# Nanobody changes at the surface of a flavodoxin-like protein

## The covered surface

The binder covered a surface formed by two helices and neighbouring loops of a flavodoxin-like domain-containing protein from Verrucomicrobiota. The binder was a 121-residue nanobody (VHH), numbered here sequentially along its chain rather than by an antibody scheme.

Target sequence: MQKSQIFFATQTGNSQEVAEKLQEELEASGIEVGCVDMFDSDPDKISELSHLYYVVSTWGEGEPPDDSVGYFEKLKEYPDGHYAGKKFAICGLGDSGYDIFNGFGKDLESELVRLGGVGIFERVDCDIDFEELSDPWIEKIVEHEKALRAEA

Starting binder: QVQLQESGGGLVQAGGSLRLSCAASGRVSSIYNMGWYRQAPGKERELVATINSDDLLVYADSVRGRFTIARDNAKNTVYLQMNSLNPEDTAVYYCNAVIREDDLWLLVQYWGQGTQVTVSS

Modelled complex:
């Protein structure tokens, strides 16, 4: 059974804006999906979810936003394959004017793969004009979610 | 369409080393990620190591520090150097490639036929 969740990690609000736009477009297609801050999320409690959509910014020297550190550190504590079979897609927001562009999105992808997650779309590395890549990413997720429900 | 050919498996004594190779052919420009998985008798297939197009490496905790994955882009080949082998590493090792399916951004996995690694005590 399809159970999807949108997660965001943001320092300035842009990742939340993208995550909420994804939720709104899914709702416009009749698809209800939760949209939560990683700060308010417990990785132990996502066992029933099948699809994980992350919108994350990168901060400082390639680090996660302060509020997401707890979530990410808990992921690293799980054994290999803890999320076996879960599907994911990542939209990263960064600034190519900094030395480490979209480092957290990249680190999150690596960790989800170690945990046995399966990426369903190529990770998107947005720059400061984030809608250029986030809008097509949203469209692909909406199309995918509609197709999954048509199969059910 | 990607074909994967593994080689380098075999029988080795505990503490020994082996080097596996996986050569990709076909639509190799579409490869997003390549790596190795393994399956021991009666167990589920599990991750060993992967390397993506950005050269980011992922290792299972059980092999970290003992195994090294590397890529030769000119040959579209990934290698798995396995050192300090122990009997728990005995398994069929499968090459895996994740490719981009045409214009959809969708990722699809391809698997090799597998190569047996047996570590005797």
């Amino acid at each position: 059974m399809q159970k999807s969740q949108i997660f965001f990690a943001t320092q300035t609000g842009n990742s939340q804006e993208v995550a909420e736009k994804l939720q709104e477009e899914l709702e416009a297609s009749g698809i209800e999906v939760g949209c939560v801050d990683m700060f308010d999320s417990d990785p132990d409690k996502i066992s029933e979810l099948s699809h994980l959509y992350y919108v994350v910014s990168t901060w400082g020297e390639g680090e996660p936003p302060d509020d997401s550190v707890g979530y990410f550190e808990k992921l690293k504590e799980y054994p290999d394959g803890h999320y076996a079979g879960k599907k994911f897609a990542i939209c990263g927001l960064g600034d190519s004017g900094y030395d480490i562009f979209n480092g957290f999105g990249k680190d999150l992808e690596s960790e989800l793969v170690r945990l046995g997650g399966v990426g369903i779309f190529e990770r998107v590395d947005c720059d400061i004009d984030f809608e250029e890549l986030s809008d097509p990413w949203i469209e692909k997720i909406v199309e995918h979610e509609k197709a999954l429900r048509a199969e059910a | 369409q990607v074909q994967l050919q593994e080689s380098g498996g075999g029988l080795v004594q505990a503490g020994g080393s082996l080097r596996l190779s996986c050569a990709a052919s076909g639509r190799v420009s579409s490869i997003y990620n390549m790596g190795w998985y393994r399956q021991a008798p009666g167990k589920e297939r599990e991750l060993v190591a992967t390397i993506n197009s950005d050269d980011l490496l992922v290792y299972a905790d059980s092999v970290r520090g003992r195994f090294t994955i590397a890529r030769d882009n000119a040959k579209n080949t990934v290698y798995l150097q396995m050192n300090s082998l122990n009997p728990e590493d005995t398994a069929v090792y499968y090459c895996n490639a994740v490719i981009r399916e045409d214009d959809l951004w969708l990722l699809v996995q391809y698997w090799g036929q597998g190569t047996q690694v047996t570590v005797s005590s």

In the starting complex, the binder's CDR3 ran along the target's Gly119 to Glu122 loop and reached Lys140 on one helix. CDR2 and the adjoining framework lay against the other helix, around the target's Ser110, Val113 and Arg114, while CDR1 met the target's Glu109, Glu122 and Arg123.

All structures and effects on binding were computational calls from a predicted interface, not measurements. Each mutant was made from, and compared with, the incumbent, the best design up to that point.

## Around the target's Glu122 and Lys140

In the computational screen, Y32K+D103S+W105K was predicted to weaken binding severely. The binder's Tyr32 had hydrogen-bonded to the target's Glu109 and Arg123 backbone and leaned on Glu122. In CDR3, Trp105 had rested on the target's Lys140, which Asp103 only grazed. The mutant could not be placed reliably on the target. Trading two aromatic rings for lysines, one near Lys140, may have been costly, but the three changes were not separated.

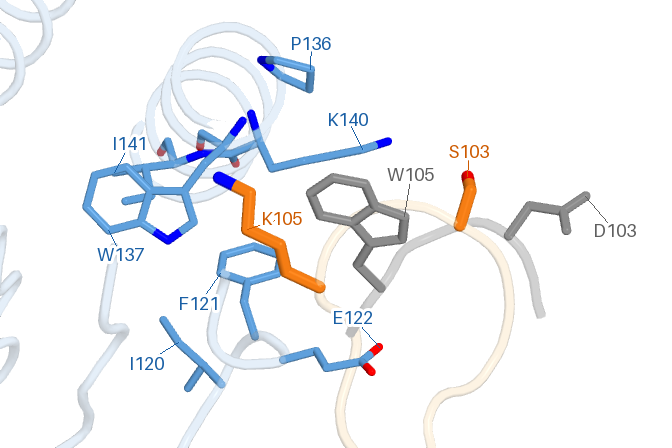
W105K and D103S near the target's Phe121, Trp137 and Lys140, with the mutant laid onto the earlier pose (old side chains gray, new ones orange, target residues blue). Each close-up shows one of several predicted models, with close polar atoms joined by dashes; a bond that most other predictions lack is treated as absent in the text.

With N33Q+W105M, the modelled binder held the target more firmly, and this mutant became the incumbent. Met105 lay against the target's Trp137 as well as Lys140 and formed a backbone hydrogen bond with Glu122. In CDR1, Gln33 brushed the target's Val113, whereas Asn33 had made no steady contact. The pose shifted, bringing the binder's Leu47 onto the target's Ala84 and its Leu56 onto Ser110 and Val113. Lost were Tyr32's packing against the target's Glu122 and the bonds from Tyr32 and Asp54 to the target's Arg123. Flexible methionine may have let CDR3 settle closer, although neither change was tested alone.

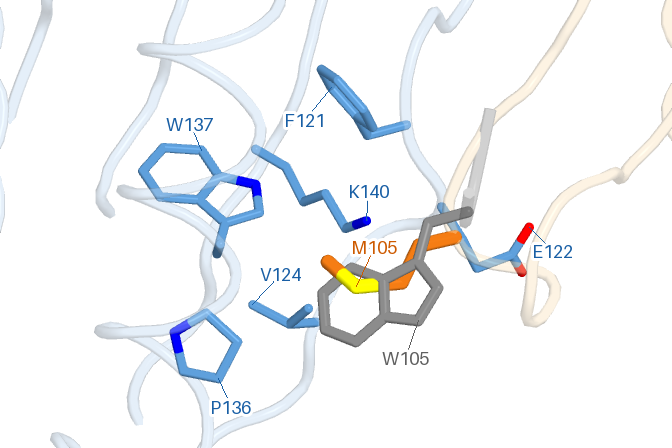
W105M among the target's Phe121, Glu122, Val124, Pro136, Trp137 and Lys140.

Y59L+R100F was expected to make the binder much worse at binding the target. Arg100 in CDR3 had lain against the target's Glu122 in a salt bridge, while Tyr59 in CDR2 had only skimmed the target's Asp80. No dependable pose emerged. Phenylalanine cannot pair with a carboxylate, which suggested a cause, but the change at position 59 may also have contributed.

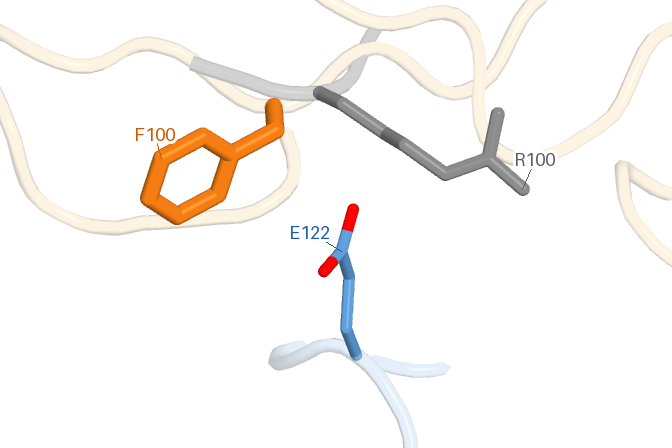
R100F beside the target's Glu122.

The R100K mutant was predicted to outperform the incumbent and replaced it. Lys100 kept both the packing and the salt bridge that arginine had made with the target's Glu122. A positive charge thus remained opposite the acid, but the contacts did not explain why lysine was preferred.

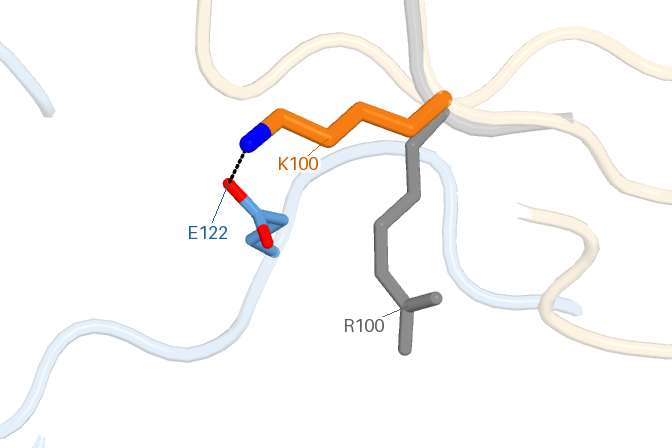
R100K beside the target's Glu122.

## CDR2 and the tip of CDR3

Following L56Y, the target was predicted to be bound less well than by the incumbent. The binder's Leu56, in CDR2, had rested on the target's Val113, whereas Tyr56 lay against Lys106 in a shifted pose. The binder's Tyr32 and Leu47 found new contacts, but its Leu47, Arg64 and Gln109 lost those with the target's Ala84, Asp80 and Val118, respectively. The longer aromatic side chain probably fitted this helix face less well than leucine.

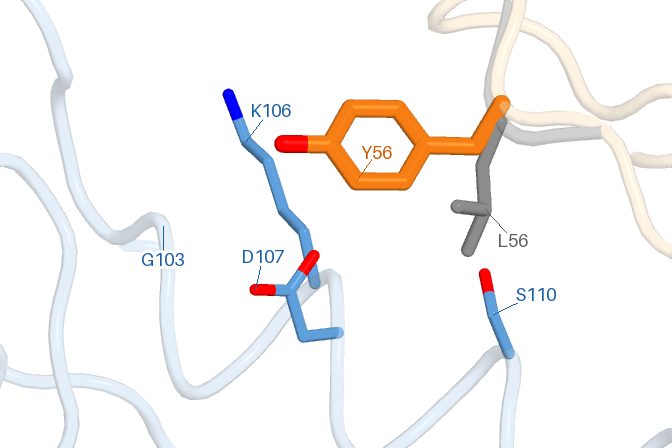
L56Y near the target's Lys106, Asp107 and Ser110, with the old binder laid onto the new pose.

The screen predicted that M105R would weaken binding sharply. Arg105 kept the backbone hydrogen bond to the target's Glu122 and added a salt bridge to it, but gave up methionine's contacts with Pro136 and Lys140. The new ion pair apparently could not compensate for lost nonpolar packing, and a positive charge near the target's Lys140 may have added to the cost.

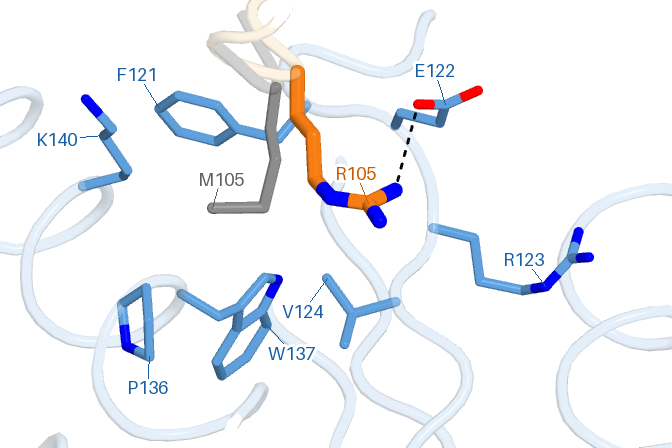
M105R among the target's Phe121, Glu122, Pro136, Trp137 and Lys140.

With L57G+Y59D+L104Q, the binder was computed to hold the target less firmly. In CDR2, Leu57 and Tyr59 had both grazed the target's Asp80; Gly57 made no steady contact, and Asp59 brushed Arg114 instead. In CDR3, Gln104 lightly touched the target's Phe121 and Lys140, where leucine had skimmed only Lys140. The pose moved and, despite gains by the binder's Tyr32 and Leu47, broke its Leu47, Leu56 and Arg64 contacts with the target's Ala84, Val113 and Asp80. The Ala84 and Asp80 contacts had also been lost with L56Y, suggesting that this edge of the interface mattered.

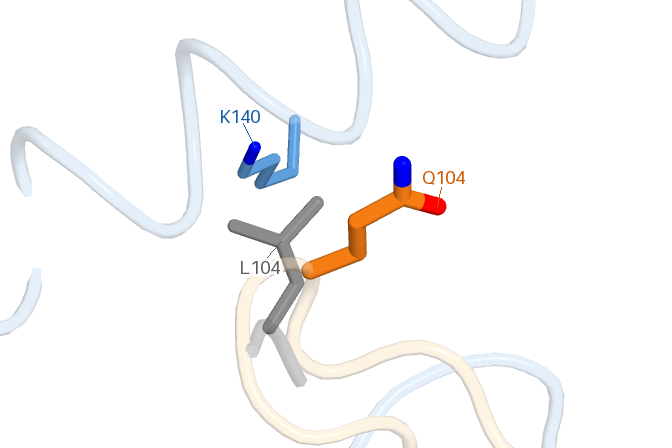
L104Q beside the target's Lys140.

## CDR3 along the target's Val118 to Glu122

L107V was expected to make the binder bind far worse. Its Leu107 had stretched along the target's Gly119, Ile120, Phe121 and Glu122, with a backbone hydrogen bond to Ile120. Val107 made no steady contact, and the binder adopted a different pose. Valine is also hydrophobic, but it is shorter and branches next to the backbone, so the site appeared to depend on leucine's shape.

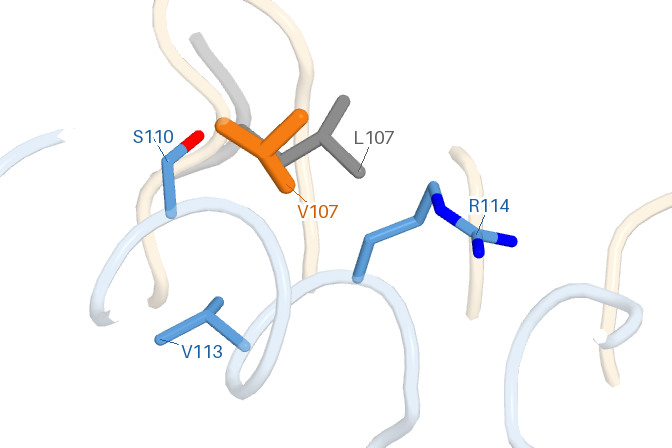
L107V with the target's Ser110, Val113 and Arg114, the old binder laid onto the new pose.

The V58A+L106P+L107I mutant performed far below the incumbent in the predictions. The binder's Val58 had rested on the target's Arg114, its Leu106 on Phe121, and its Leu107 along the loop. The mutant had no trustworthy pose. Alanine offers less surface, proline constrains the backbone, and isoleucine branches as valine does, so any of the three could have been responsible.

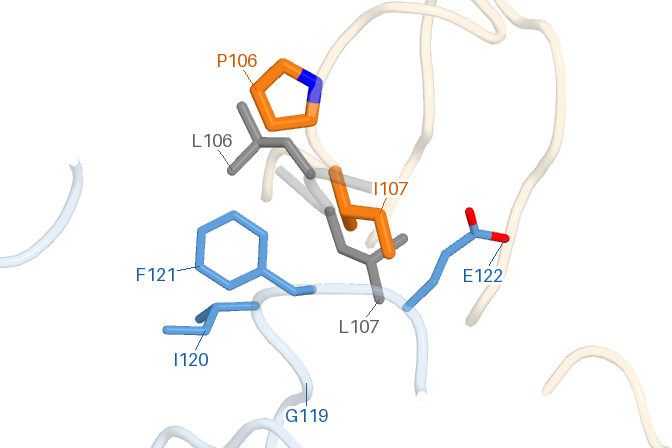
L107I and L106P by the target's Gly119 to Glu122, with the mutant laid onto the earlier pose.

After V98I, the target was expected to be bound less well than by the incumbent. Both valine and isoleucine at this CDR3 position lay against the target's Val118. The extra carbon found no new partner, and the contacts did not account for the decline.

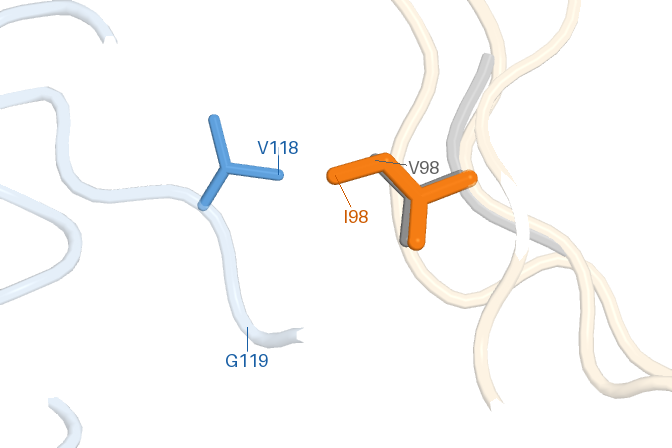
V98I next to the target's Val118 and Gly119.

In the screen, N52F+L107W was predicted to weaken binding greatly. Asn52 in CDR2 had only brushed the target's Val113, whereas Leu107 had been closely fitted to the target's loop. With large rings at both positions, no reliable complex was obtained. Crowding was a plausible cause, though it could not be assigned to either change.

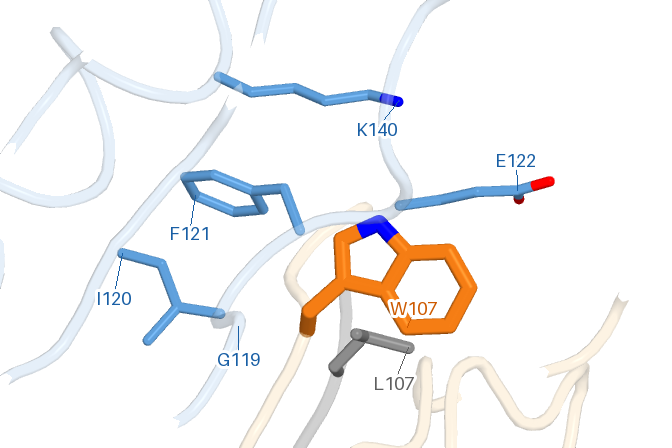
L107W by the target's Gly119 to Glu122 and Lys140.

## CDR3, CDR1 and the charged rim

With L104D+Q109E, the binder was predicted to hold the target more firmly, and both changes were carried forward. Asp104 lay against the target's Lys140 and formed a salt bridge where leucine had made only glancing contact. The binder's Glu109, also in CDR3, kept glutamine's contact with the target's Val118 and added a salt bridge to Lys87. Met105 additionally reached the target's Val124. Each new acid faced a lysine, a likely source of the gain, though their separate shares were unknown.

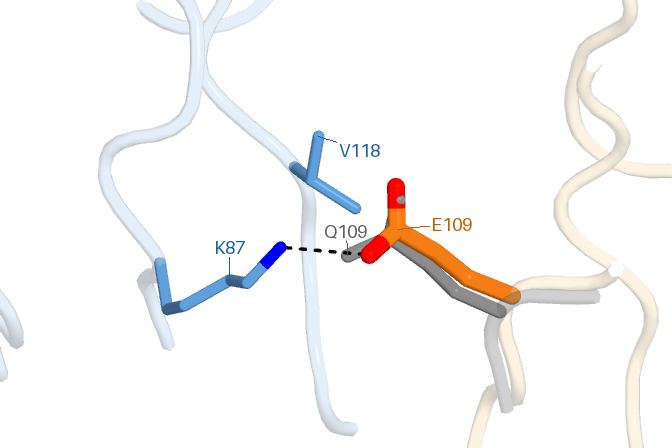
Q109E with the target's Lys87 and Val118.

Y32E+M105F was computed to make binding much poorer. The binder's Tyr32 had by then been resting on and hydrogen-bonding to the target's Glu122; Glu32 instead put a negative charge beside that acid. Phe105 retained the backbone hydrogen bond and the contacts with the target's Phe121 and Val124, but lost methionine's packing against Glu122, Trp137 and Lys140. Repulsion and reduced packing may both have contributed.

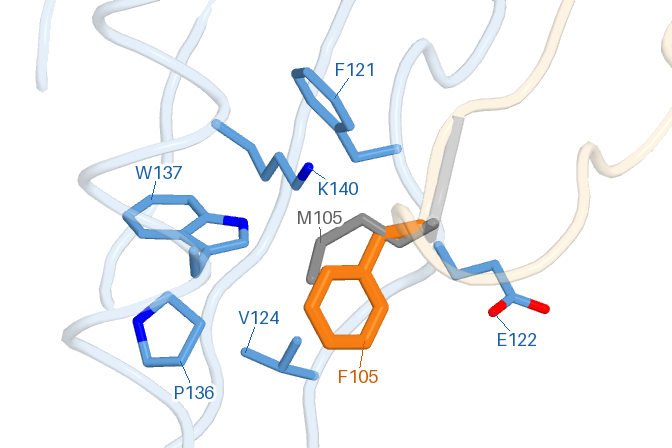
M105F among the target's Phe121, Glu122, Val124, Trp137 and Lys140.

The D103N mutant was predicted to perform on par with the incumbent and was not kept. Neither side chain at this CDR3 position made steady contact with the target, which probably explained why the charge was dispensable here. The binder's Glu109 lost its contact with the target's Val118 at no evident cost.

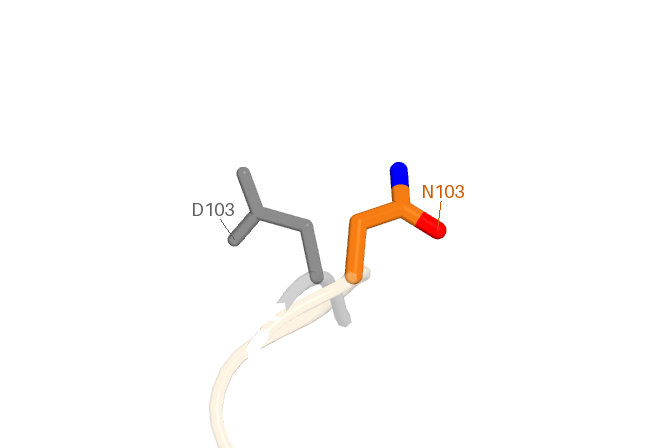
D103N, with no target residue close enough to be drawn.

Following Q33N+D104L+M105W, the target was predicted to be bound better than by the incumbent, which this mutant replaced. All three changes restored starting residues. Asn33 grazed the target's Val113 as glutamine had, and Leu104 stayed against Lys140 without the salt bridge. Trp105 kept all of methionine's contacts and extended them to the target's Leu133 and Pro136, covering far more than it had at the start. The binder's Tyr59 gained a backbone hydrogen bond with the target's Asp80, while its Lys100 lost the salt bridge to Glu122. Broader nonpolar packing may have outweighed the lost ion pairs. Because the opposite swap at position 105 had also been part of a gain, the preference there may have depended on the rest of the binder.

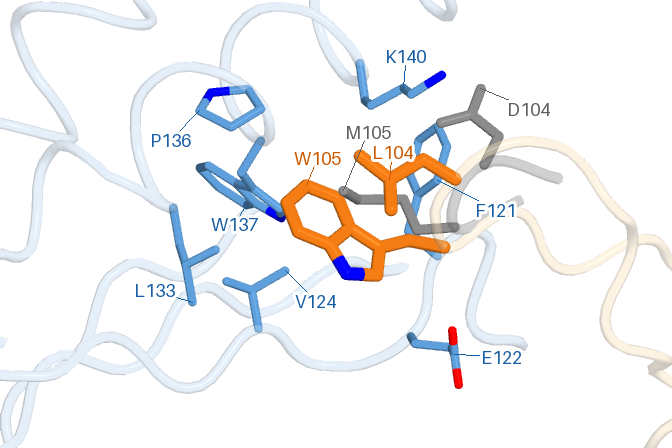
M105W and D104L among the target's Phe121, Leu133, Pro136, Trp137 and Lys140.

The screen predicted that Y32W+D103E+L104I would leave binding about unchanged, and the incumbent stayed. Trp32 gave up tyrosine's contacts with the target's Glu122 and lay against Phe88, Glu109, Val113, Val118 and Gly119. Glu103 kept the salt bridge that Asp103 had by then formed with the target's Lys140 and added packing, but likewise sat near the acidic Glu143. Ile104 only skimmed the target's Phe121 and Lys140. Elsewhere, the binder's Asn52 met the target's Val113 and its Lys100 regained the salt bridge, while Tyr59 lost its hydrogen bond. Gains and losses appeared to cancel.

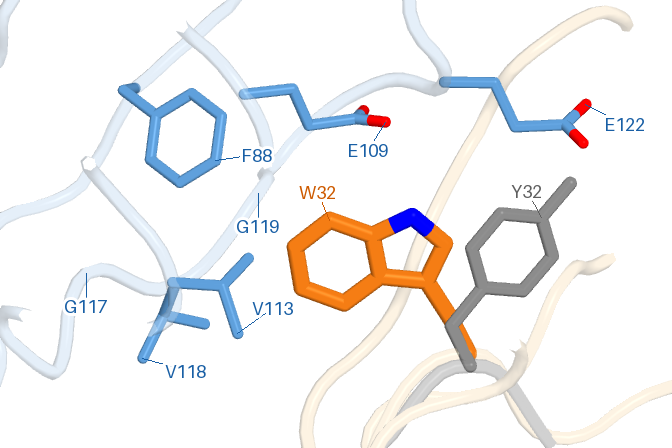
Y32W with the target's Phe88, Glu109, Val113, Val118, Gly119 and Glu122.

## The whole complex

The best design overall was the incumbent produced by Q33N+D104L+M105W.

Final binder: QVQLQESGGGLVQAGGSLRLSCAASGRVSSIYNMGWYRQAPGKERELVATINSDDLLVYADSVRGRFTIARDNAKNTVYLQMNSLNPEDTAVYYCNAVIKEDDLWLLVEYWGQGTQVTVSS

It differed from the starting binder only by R100K+Q109E, yet its predicted binding was far better, and its interface was modelled with confidence.

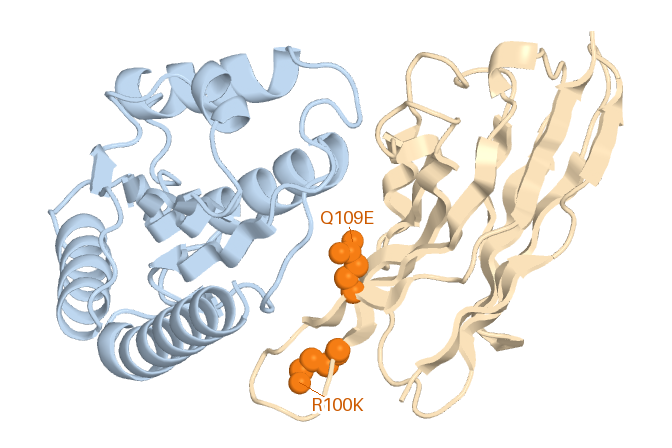
The whole final complex, with the target pale blue, the binder pale orange and the side chains that differ from the start as orange spheres.

## What the target wants from a binder

The predictions favored a hydrophobic CDR3 core held by backbone hydrogen bonds to the target's Ile120 and Glu122. The binder's position 107 called for leucine, with Leu106 beside it on the target's Phe121. Position 105 suited tryptophan or methionine, reaching from the target's Phe121 to Trp137 and Lys140.

Around this core, the predictions favored lysine at the binder's position 100, facing the target's Glu122, and glutamate at 109, facing Lys87. Binder position 32 accommodated tyrosine or tryptophan, and 103 and 104 tolerated several side chains. At the other edge, the favored pose kept the binder's Leu56 and Val58 on the helix bearing the target's Val113 and Arg114, its Leu47 on Ala84, and its Arg64 paired with Asp80.

The clearest single changes to avoid were valine at binder position 107 and arginine at 105, followed by tyrosine at 56 and isoleucine at 98. Other replacements at 107, proline at 106, phenylalanine at 100 or 105, and a charge at 32 appeared only in poorly predicted combinations, so they remained suspect rather than individually excluded.